The target was the nickel-responsive transcriptional regulator NikR from Paracoccaceae.

Target sequence: MIRTTITLDEELAAEIDAHVARSAVPNRSEAIRDLVRRGLAAGPAKPADTLCIGVISCAMEQTLPELSRRVRDARLARHDEIRFVTSVPLNHRETIDLIVLQASVSRIEDLAARLSLERGVRHATVGLIPIEEEVQTHAHDDEEPHSHSHLRVQQNF

Starting nanobody, numbered sequentially along the chain: EVQLLESGGGLVQPGGSLRLSCAASGFTFSLFIMSWVRQAPGKGPEWVSGITSEDGYPYYADSVQGRFTISRDNSKNTLYLQMNSLRAEDTAVYYCARLRIFYFSGGNPLNGIDSRGQGTLVTVSS

This is the structural model for those sequences.
């Protein structure tokens, strides 16, 4: 067993204590170990070539014309991956932008990096839903067979 | 396992240039965002530069913008940092790092580092 001392600000300590109160863990030390294990398990690298639906959200400063141009260009370069884009105005300077795309984890991570590392973009987050493409072939009595592609959510990455 | 091996550090005079290299193995290099992080004596780590995996888009800290150039060669599994117009304040150990952006908020790239090498020392002095 390795012993480690950490300091916590009051707000974080209160959050951990609330977790202890609503769960079966016996004390703060066990709560910290449990939460760290959950964070490590939730954070393993997703396989970078896995096909996903990615949802990127961020706050964007709209009074920076060069930022807006770079973000637009990044989206246009990915026109075949983008499924949905919207901007929700918060005030006359800022929007909340949502981008939904179908791509590999690595492609989604690259776009998220393009946004997250821009000075005028804050609070970028990424959700990933693993999917696969299922191909079904249909034929009618008087038609040639044809194939349809469907997307299906996967349980695991 | 993930291995990152930096090279190219050394002693250089102010205004000089160095090129750092990082040989990567143990993972599919072309699928990962890569970065350079430095740590000056007695200071905490500082993110220097990053480059995206597929489109190769570079990012730089303000302190190095215009002087440093990051690049990658995915066919050789190698990351590079060309450092020009070096200053005494650039003296540090430079680390090659693999970055996963899904786990940070507030835009701090240091929080996304999941692997780094042992580093290469760059000393800038007269």
């Amino acid at each position: 067993m390795i012993r480690t001392t950490i300091t916590l600000d009051e707000e974080l300590a209160a959050e951990i204590d609330a977790h202890v109160a609503r769960s079966a863990v016996p004390n703060r030390s066990e709560a910290i170990r449990d939460l760290v294990r959950r964070g490590l398990a939730a954070g393993p690298a997703k396989p970078a070539d896995t096909l996903c639906i990615g949802v990127i959200s961020c706050a964007m400063e709209q009074t920076l014309p060069e930022l807006s141009r770079r973000v637009r260009d990044a989206r246009l370069a990915r026109h075949d991956e983008i499924r949905f884009v919207t901007s929700v105005p918060l005030n006359h300077r800022e929007t909340i932008d949502l981008i939904v795309l179908q791509a590999s984890v690595s492609r989604i991570e690259d776009l998220a990096a393009r946004l997250s590392l821009e000075r005028g973009v804050r609070h970028a987050t990424v959700g990933l839903i693993p999917i696969e493409e299922e191909v079904q072939t249909h034929a009618h009595d008087d038609e040639e067979p044809h194939s349809h592609s469907h997307l299906r959510v996967q349980q695991n990455f | 396992e993930v291995q990152l091996l930096e090279s190219g550090g050394g002693l250089v005079q102010p205004g000089g240039s160095l090129r750092l290299s990082c040989a990567a193995s143990g993972f599919t290099f072309s699928l990962f965002i890569m970065s350079w992080v430095r740590q000056a004596p007695g200071k905490g780590p500082e993110w220097v530069s990053g480059i995206t995996s597929e489109d190769g888009y570079p990012y730089y800290a303000d302190s190095v913008q215009g002087r440093f150039t990051i690049s990658r060669d995915n066919s050789k599994n190698t990351l590079y940092l060309q450092m020009n117009s070096l200053r005494a304040e650039d003296t540090a150990v430079y680390y090659c790092a693999r970055l996963r952006i899904f786990y940070f908020s507030g835009g701090n790239p240091l929080n996304g580092i999941d692997s780094r090498g042992q580093g290469t020392l760059v000393t800038v002095s007269s």

The structures and binding effects described here may be plausible, but all were computed and none measured.

## Mutant 1

S53I, in CDR2, was predicted to destabilize the complex relative to the starting design, which remained the reference. The serine had hydrogen-bonded to target D110 through both side chain and backbone. The mutant could not be placed reliably, but isoleucine's lack of a hydroxyl for that carboxylate probably contributed.

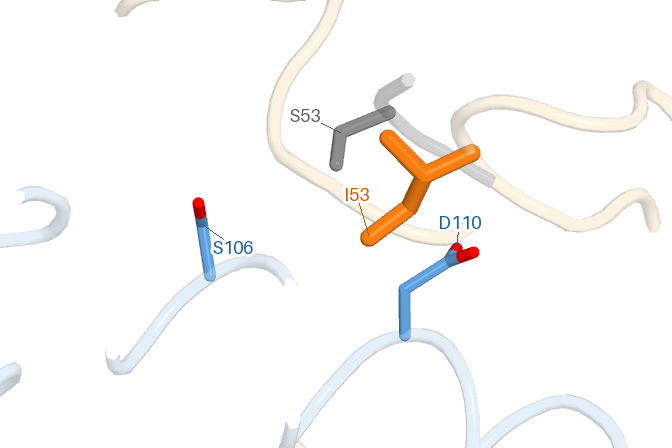
S53I beside target S106 and D110, with the old side chain in gray, the new one in orange and target residues in blue. Dashes in these pictures mark polar contacts in a single prediction; a bond that most other predictions lack is treated as absent in the text.

## Mutant 2

T52->V, one position earlier in CDR2, was also predicted to destabilize the complex. The threonine had rested against target D110, and no dependable binding mode emerged with valine. The two are nearly the same shape, which suggests that the hydroxyl mattered, either beside the acid or within the loop.

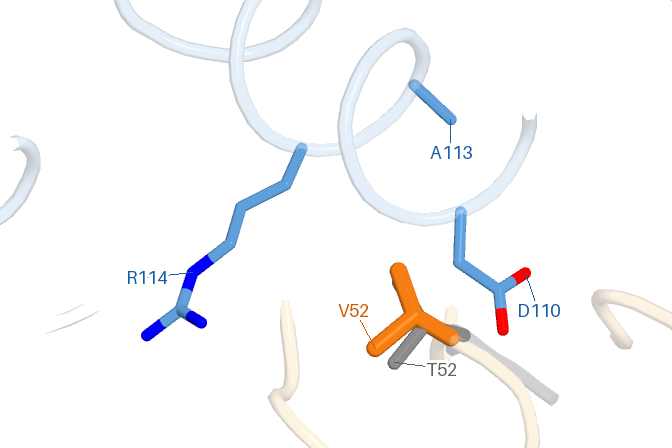
T52->V with target D110, A113 and R114.

## Mutant 3

E54->S was predicted to stabilize the complex and became the reference. This CDR2 glutamate had formed a salt bridge with target R107, a hydrogen bond to S106 and a backbone bond to D110. Serine kept the backbone bond and hydrogen-bonded to both R107 and D110, while binder F104 gained contact with target L117. Replacing a negative charge near D110 with a small donor apparently outweighed the lost salt bridge.

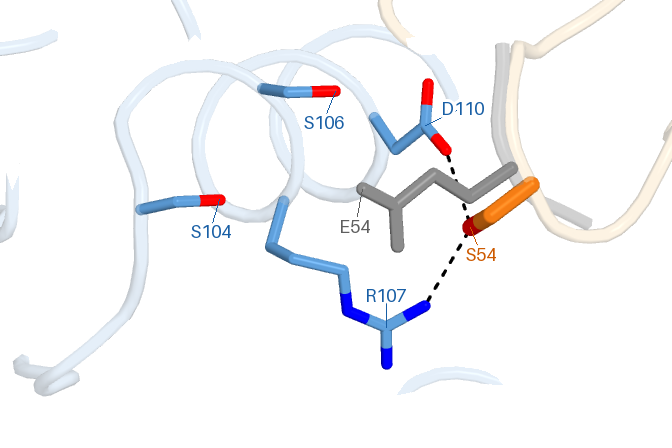
E54->S among target S104, S106, R107 and D110.

## Mutant 4

The CDR3 edit F104->M was predicted to stabilize the complex further and was carried forward. Phenylalanine had touched target L117, whereas methionine reached S116 as well. Binder L99 also met L117, and framework D62 met target R119. A flexible hydrophobic chain may have fitted this stretch of helix better than a rigid ring.

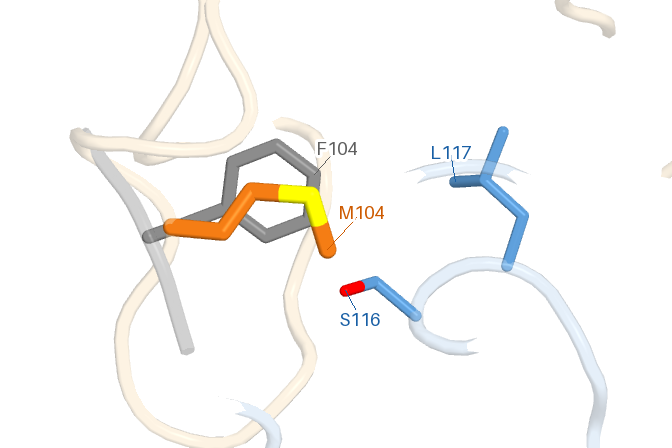
F104->M against target S116 and L117.

## Mutant 5

With L31->N in CDR1, the prediction was a strongly destabilized complex. Leucine had lain against target A48 and S106, with a backbone hydrogen bond to S106. Asparagine contacted target R107 instead, and the nanobody shifted. Although new contacts formed, binder I33 left target E109, and binder S54 and Y59 lost hydrogen bonds to target R107 and the R114 backbone, respectively. The cost may have come from this wider rearrangement.

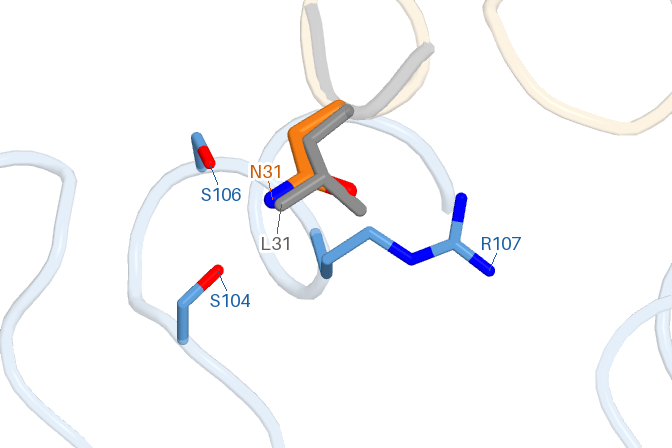
L31->N near target S104, S106 and R107, with the old binder overlaid on the new pose.

## Mutant 6

Y57->E, in CDR2, was predicted to destabilize the complex severely. The tyrosine had leaned on target R114. A glutamate might seem a natural partner for arginine, but this mutant gave no trustworthy pose. The broad aromatic surface probably offered R114 something that a charge could not replace.

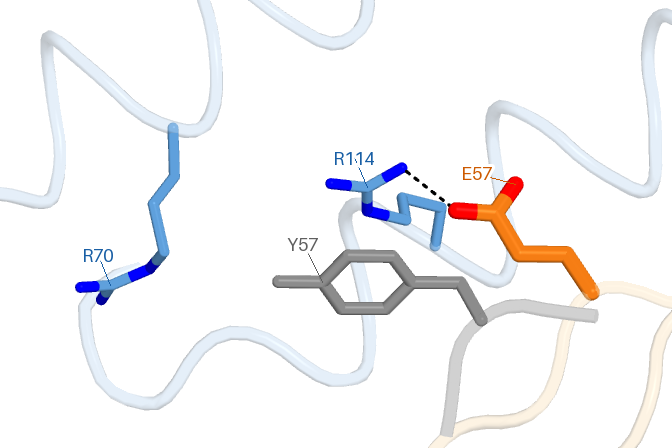
Y57->E with target R70 and R114.

## Mutant 7

Together, L31->N + F102->Y were predicted to destabilize the complex greatly. In the reference, L31 contacted target A48 and S106, while F102 in CDR3 sat among target V105, E109, V126 and L128. The mutant's placement was too uncertain to interpret. Since L31->N alone had been very costly on this reference, the result said little about the added hydroxyl.

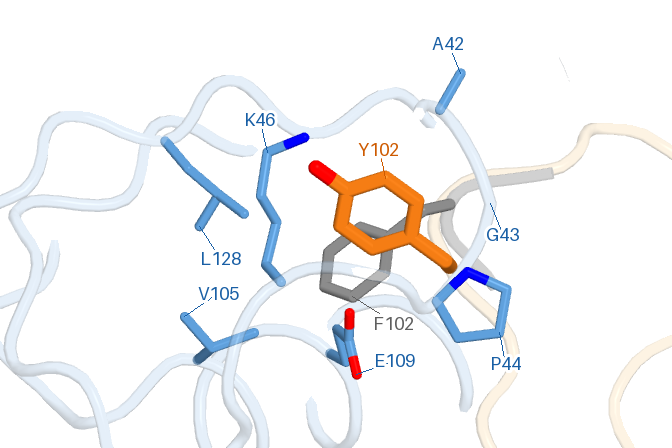
F102->Y amid target residues including K46, V105, E109 and L128.

## Mutant 8

Y59->F + Y103->L was predicted to stabilize the complex, and both edits entered the reference. In CDR2, phenylalanine gave up the tyrosine's hydrogen bonds to target R114 and its contact with E118, stayed against R114 and L117, and added A113. In CDR3, Y103 had covered target G43 and P44, whereas leucine only grazed A42 and G43.

Elsewhere, binder S53 gained a hydrogen bond to target S106, and binder R100 one to the target K46 backbone, although some CDR3 packing was lost. A less polar ring may have suited the A113 and L117 patch, but neither edit was tested alone.

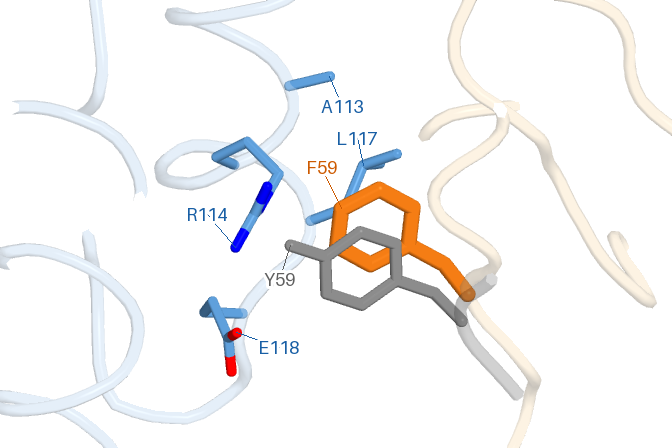
Y59->F beside target A113, R114, L117 and E118.

## Mutant 9

P109->V, in CDR3, left the predicted stability about the same and was not adopted. Proline and valine both contacted target L117, so either small nonpolar residue seemed adequate there.

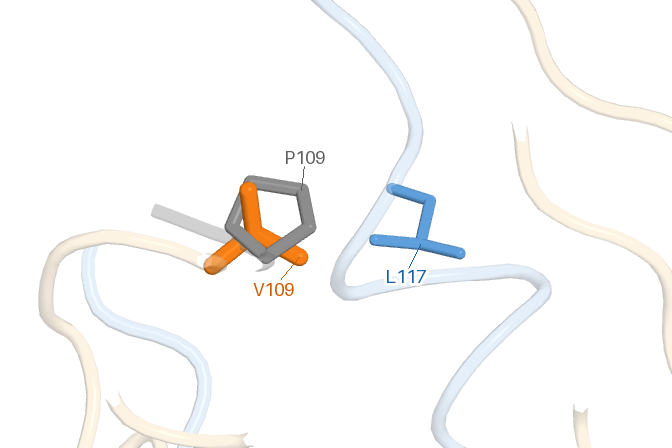
Binder P109->V next to target L117.

## Mutant 10

F102->G was predicted to destabilize the complex. The phenylalanine had nestled among target K46, E109, V126 and L128, with a backbone hydrogen bond to E109. Glycine only brushed E109, and neighbouring binder I101 lost its own backbone bond to that residue. The ring probably both covered a hydrophobic patch and steadied CDR3.

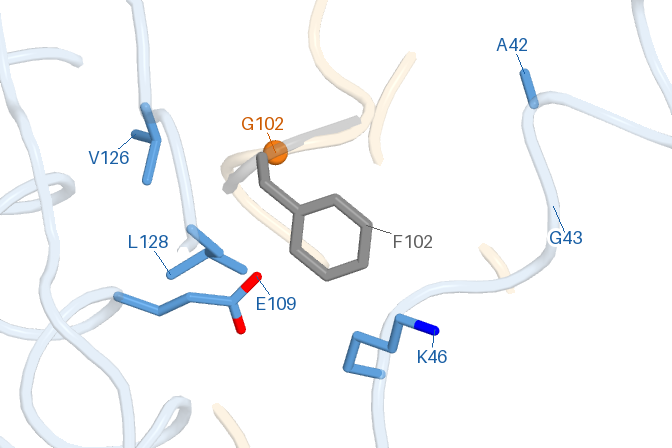
F102->G with target residues including K46, E109, V126 and L128.

## Mutant 11

For L31->S + F59->Y, a large destabilization of the complex was predicted. Serine hardly reached target A48 and S106 and lacked the leucine's backbone bond, while the restored tyrosine recovered its hydrogen bonds to target R114. Binder F32 left target A48, and the bonds from binder S53 to target S106 and from binder R100 to target K46 disappeared. Loosening around CDR1 was a plausible cause, though the two edits' effects could not be separated.

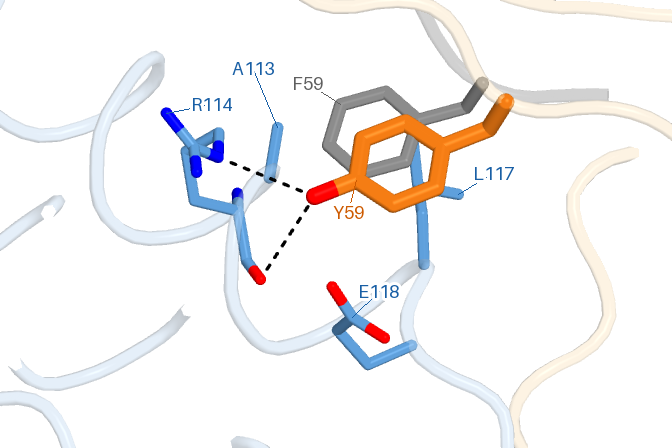
F59->Y facing target A113, R114, L117 and E118.

## Mutant 12

F32->I, in CDR1, was predicted neither to stabilize nor to destabilize the complex appreciably, so the reference stood. The ring had rested on target A48, which isoleucine scarcely touched. That contact appeared to contribute little.

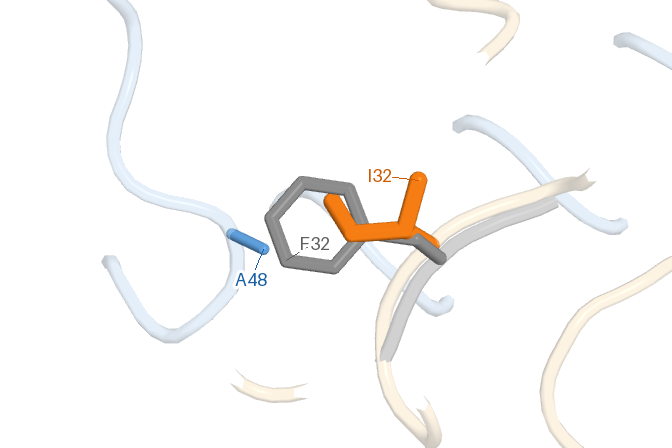
F32->I beside target A48.

## Mutant 13

S53->E was predicted to destabilize the complex sharply. In the reference, this serine hydrogen-bonded to target S106 and D110. No reliable arrangement was found for glutamate, which would presumably have pushed a longer, negatively charged side chain toward the D110 carboxylate.

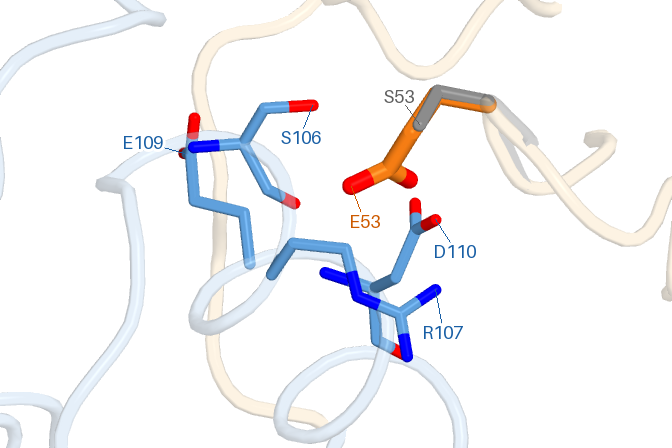
S53->E overlaid on the earlier design's pose, with target S106, R107, E109 and D110.

## Mutant 14

L31->N + F102->Y, now on the reference carrying F59 and L103, was predicted to leave stability essentially unchanged and was not kept. Asparagine preserved the leucine's contacts with target A48 and S106, and tyrosine preserved the phenylalanine's with target K46, E109, V126 and L128, backbone bonds included. The contrast with mutant 7 suggested that tolerance for this pair depended on the rest of the interface holding the pose.

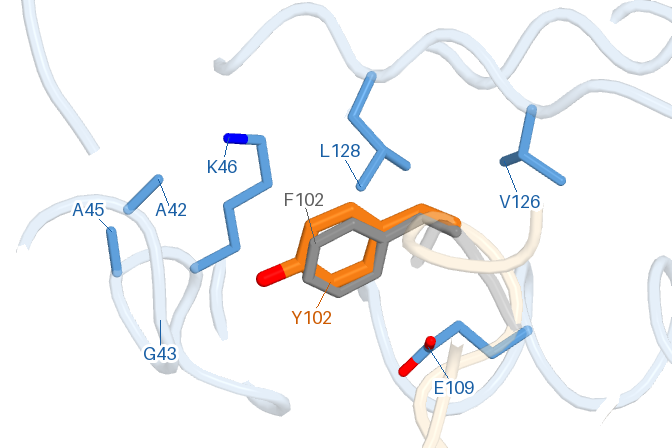
F102->Y surrounded by target residues including K46, E109, V126 and L128.

## Mutant 15

S53->G brought a large predicted destabilization of the complex. Glycine retained the backbone bond to target D110 but had no hydroxyl for D110 or S106. Binder L31 also lost its backbone bond to target S106, and binder R100 and F102 lost their hold on target K46. The serine thus seemed to support contacts beyond its own loop.

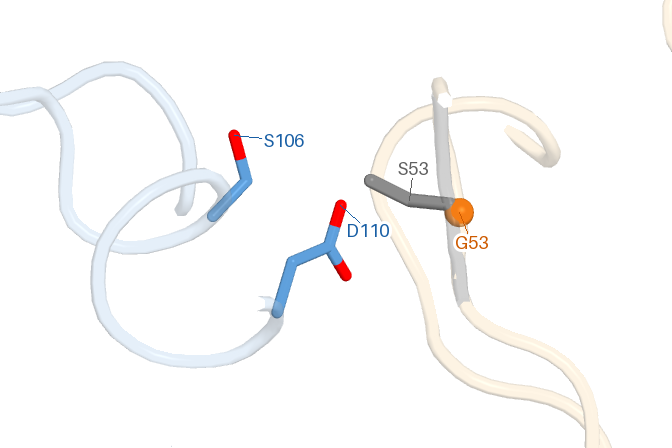
S53->G with target S106 and D110.

## Mutant 16

Y57->E, repeated on the current reference, was again predicted to destabilize the complex strongly. This time the glutamate was modelled against target R114, forming a salt bridge. The contacts alone did not explain the penalty. Possibly an exposed ion pair was worth less than an aromatic ring lying along the arginine.

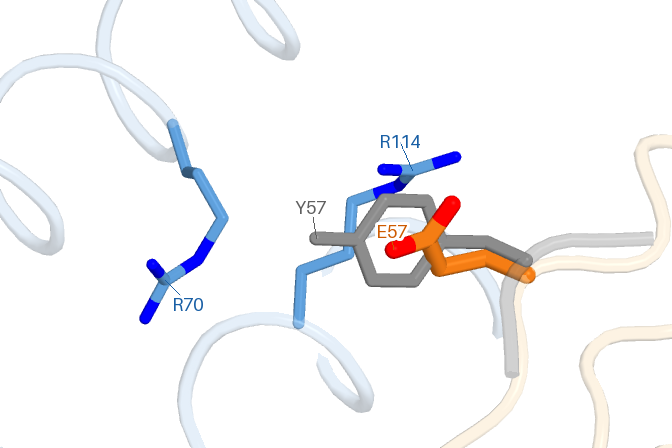
Y57->E near target R70 and R114.

## Mutant 17

The pair F32->H + S53->Y was predicted to destabilize the complex. Histidine lost the contact with target A48 and found no lasting replacement. Tyrosine hydrogen-bonded to target S106 and the backbones of S106 and R107, and kept the backbone bond to D110, but lacked serine's side-chain bond to that acid. Despite added packing elsewhere, binder L31 came away from target A48 and S106. The bulky tyrosine may have displaced CDR1, although histidine could have contributed.

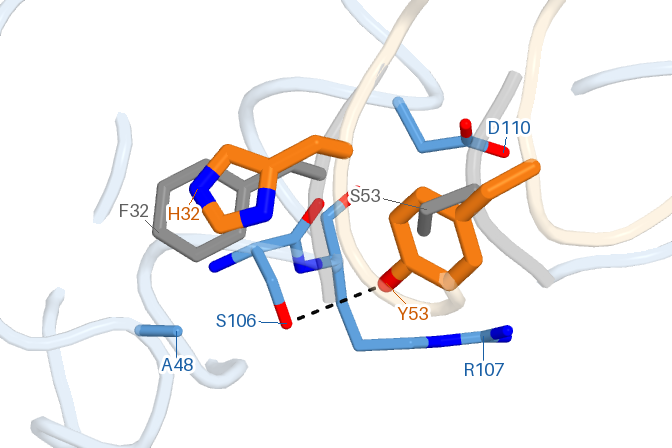
F32->H + S53->Y with target A48, S106, R107 and D110.

## Mutant 18

D55->G + L103->Y was predicted to destabilize the complex heavily. D55, in CDR2, had formed a salt bridge with target R78 despite lying near the like-charged target D110, and L103 had only skimmed target A42 and G43. The mutant could not be positioned with confidence. The missing salt bridge, a floppier CDR2 or the returning tyrosine could each have been responsible.

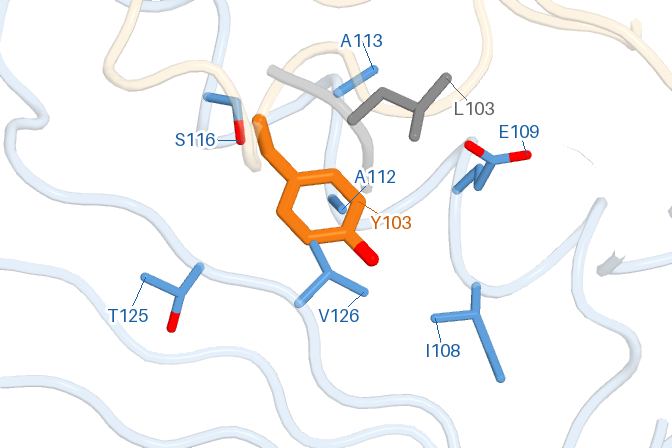
L103->Y overlaid on the earlier design's pose, with target residues including E109, A112, S116 and V126.

## The best design

Mutant 8 ranked highest, carrying E54->S + Y59->F + Y103->L + F104->M. Its complex was predicted to be far more stable than the starting one, and its interface was modelled with confidence.

Final sequence: EVQLLESGGGLVQPGGSLRLSCAASGFTFSLFIMSWVRQAPGKGPEWVSGITSSDGYPFYADSVQGRFTISRDNSKNTLYLQMNSLRAEDTAVYYCARLRIFLMSGGNPLNGIDSRGQGTLVTVSS

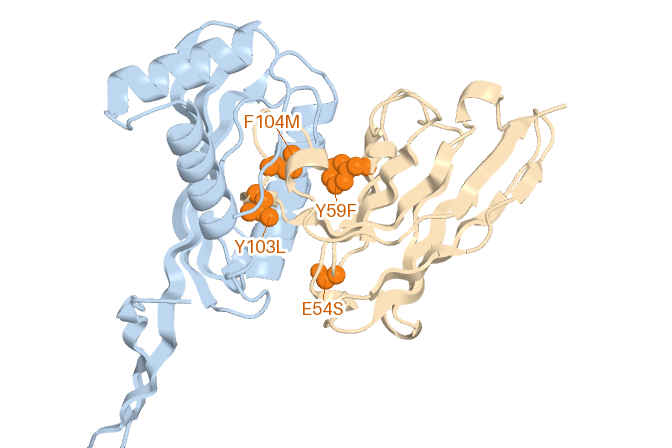
The whole final complex, with the target in pale blue, the binder in pale orange and side chains that differ from the start as orange spheres.

## What NikR wanted from a binder

The predictions favored a binder that followed the target helix from S106 to L117, with polar contacts at one end and hydrophobic ones at the other. Around target S106, R107 and D110, they preferred small hydroxyl-bearing residues: binder T52, S53 and S54. Further along, they favored aromatic Y57 against target R114, and nonpolar F59 and M104 around target L117, with the caveat that F59 was gained together with L103. In CDR3, the best design held target E109 through an R100 salt bridge and backbone bonds from I101 and F102, whose ring covered target V126 and L128.

The predictions argued against glutamate at binder positions 53, 54 and 57, even where it could pair with an arginine. They also disfavored valine at 52, glycine at 53 or 102, and bulky residues at 53. Leucine was the safest choice at 31, since asparagine was tolerated in only one setting, while positions 32 and 109 each accepted another hydrophobic side chain.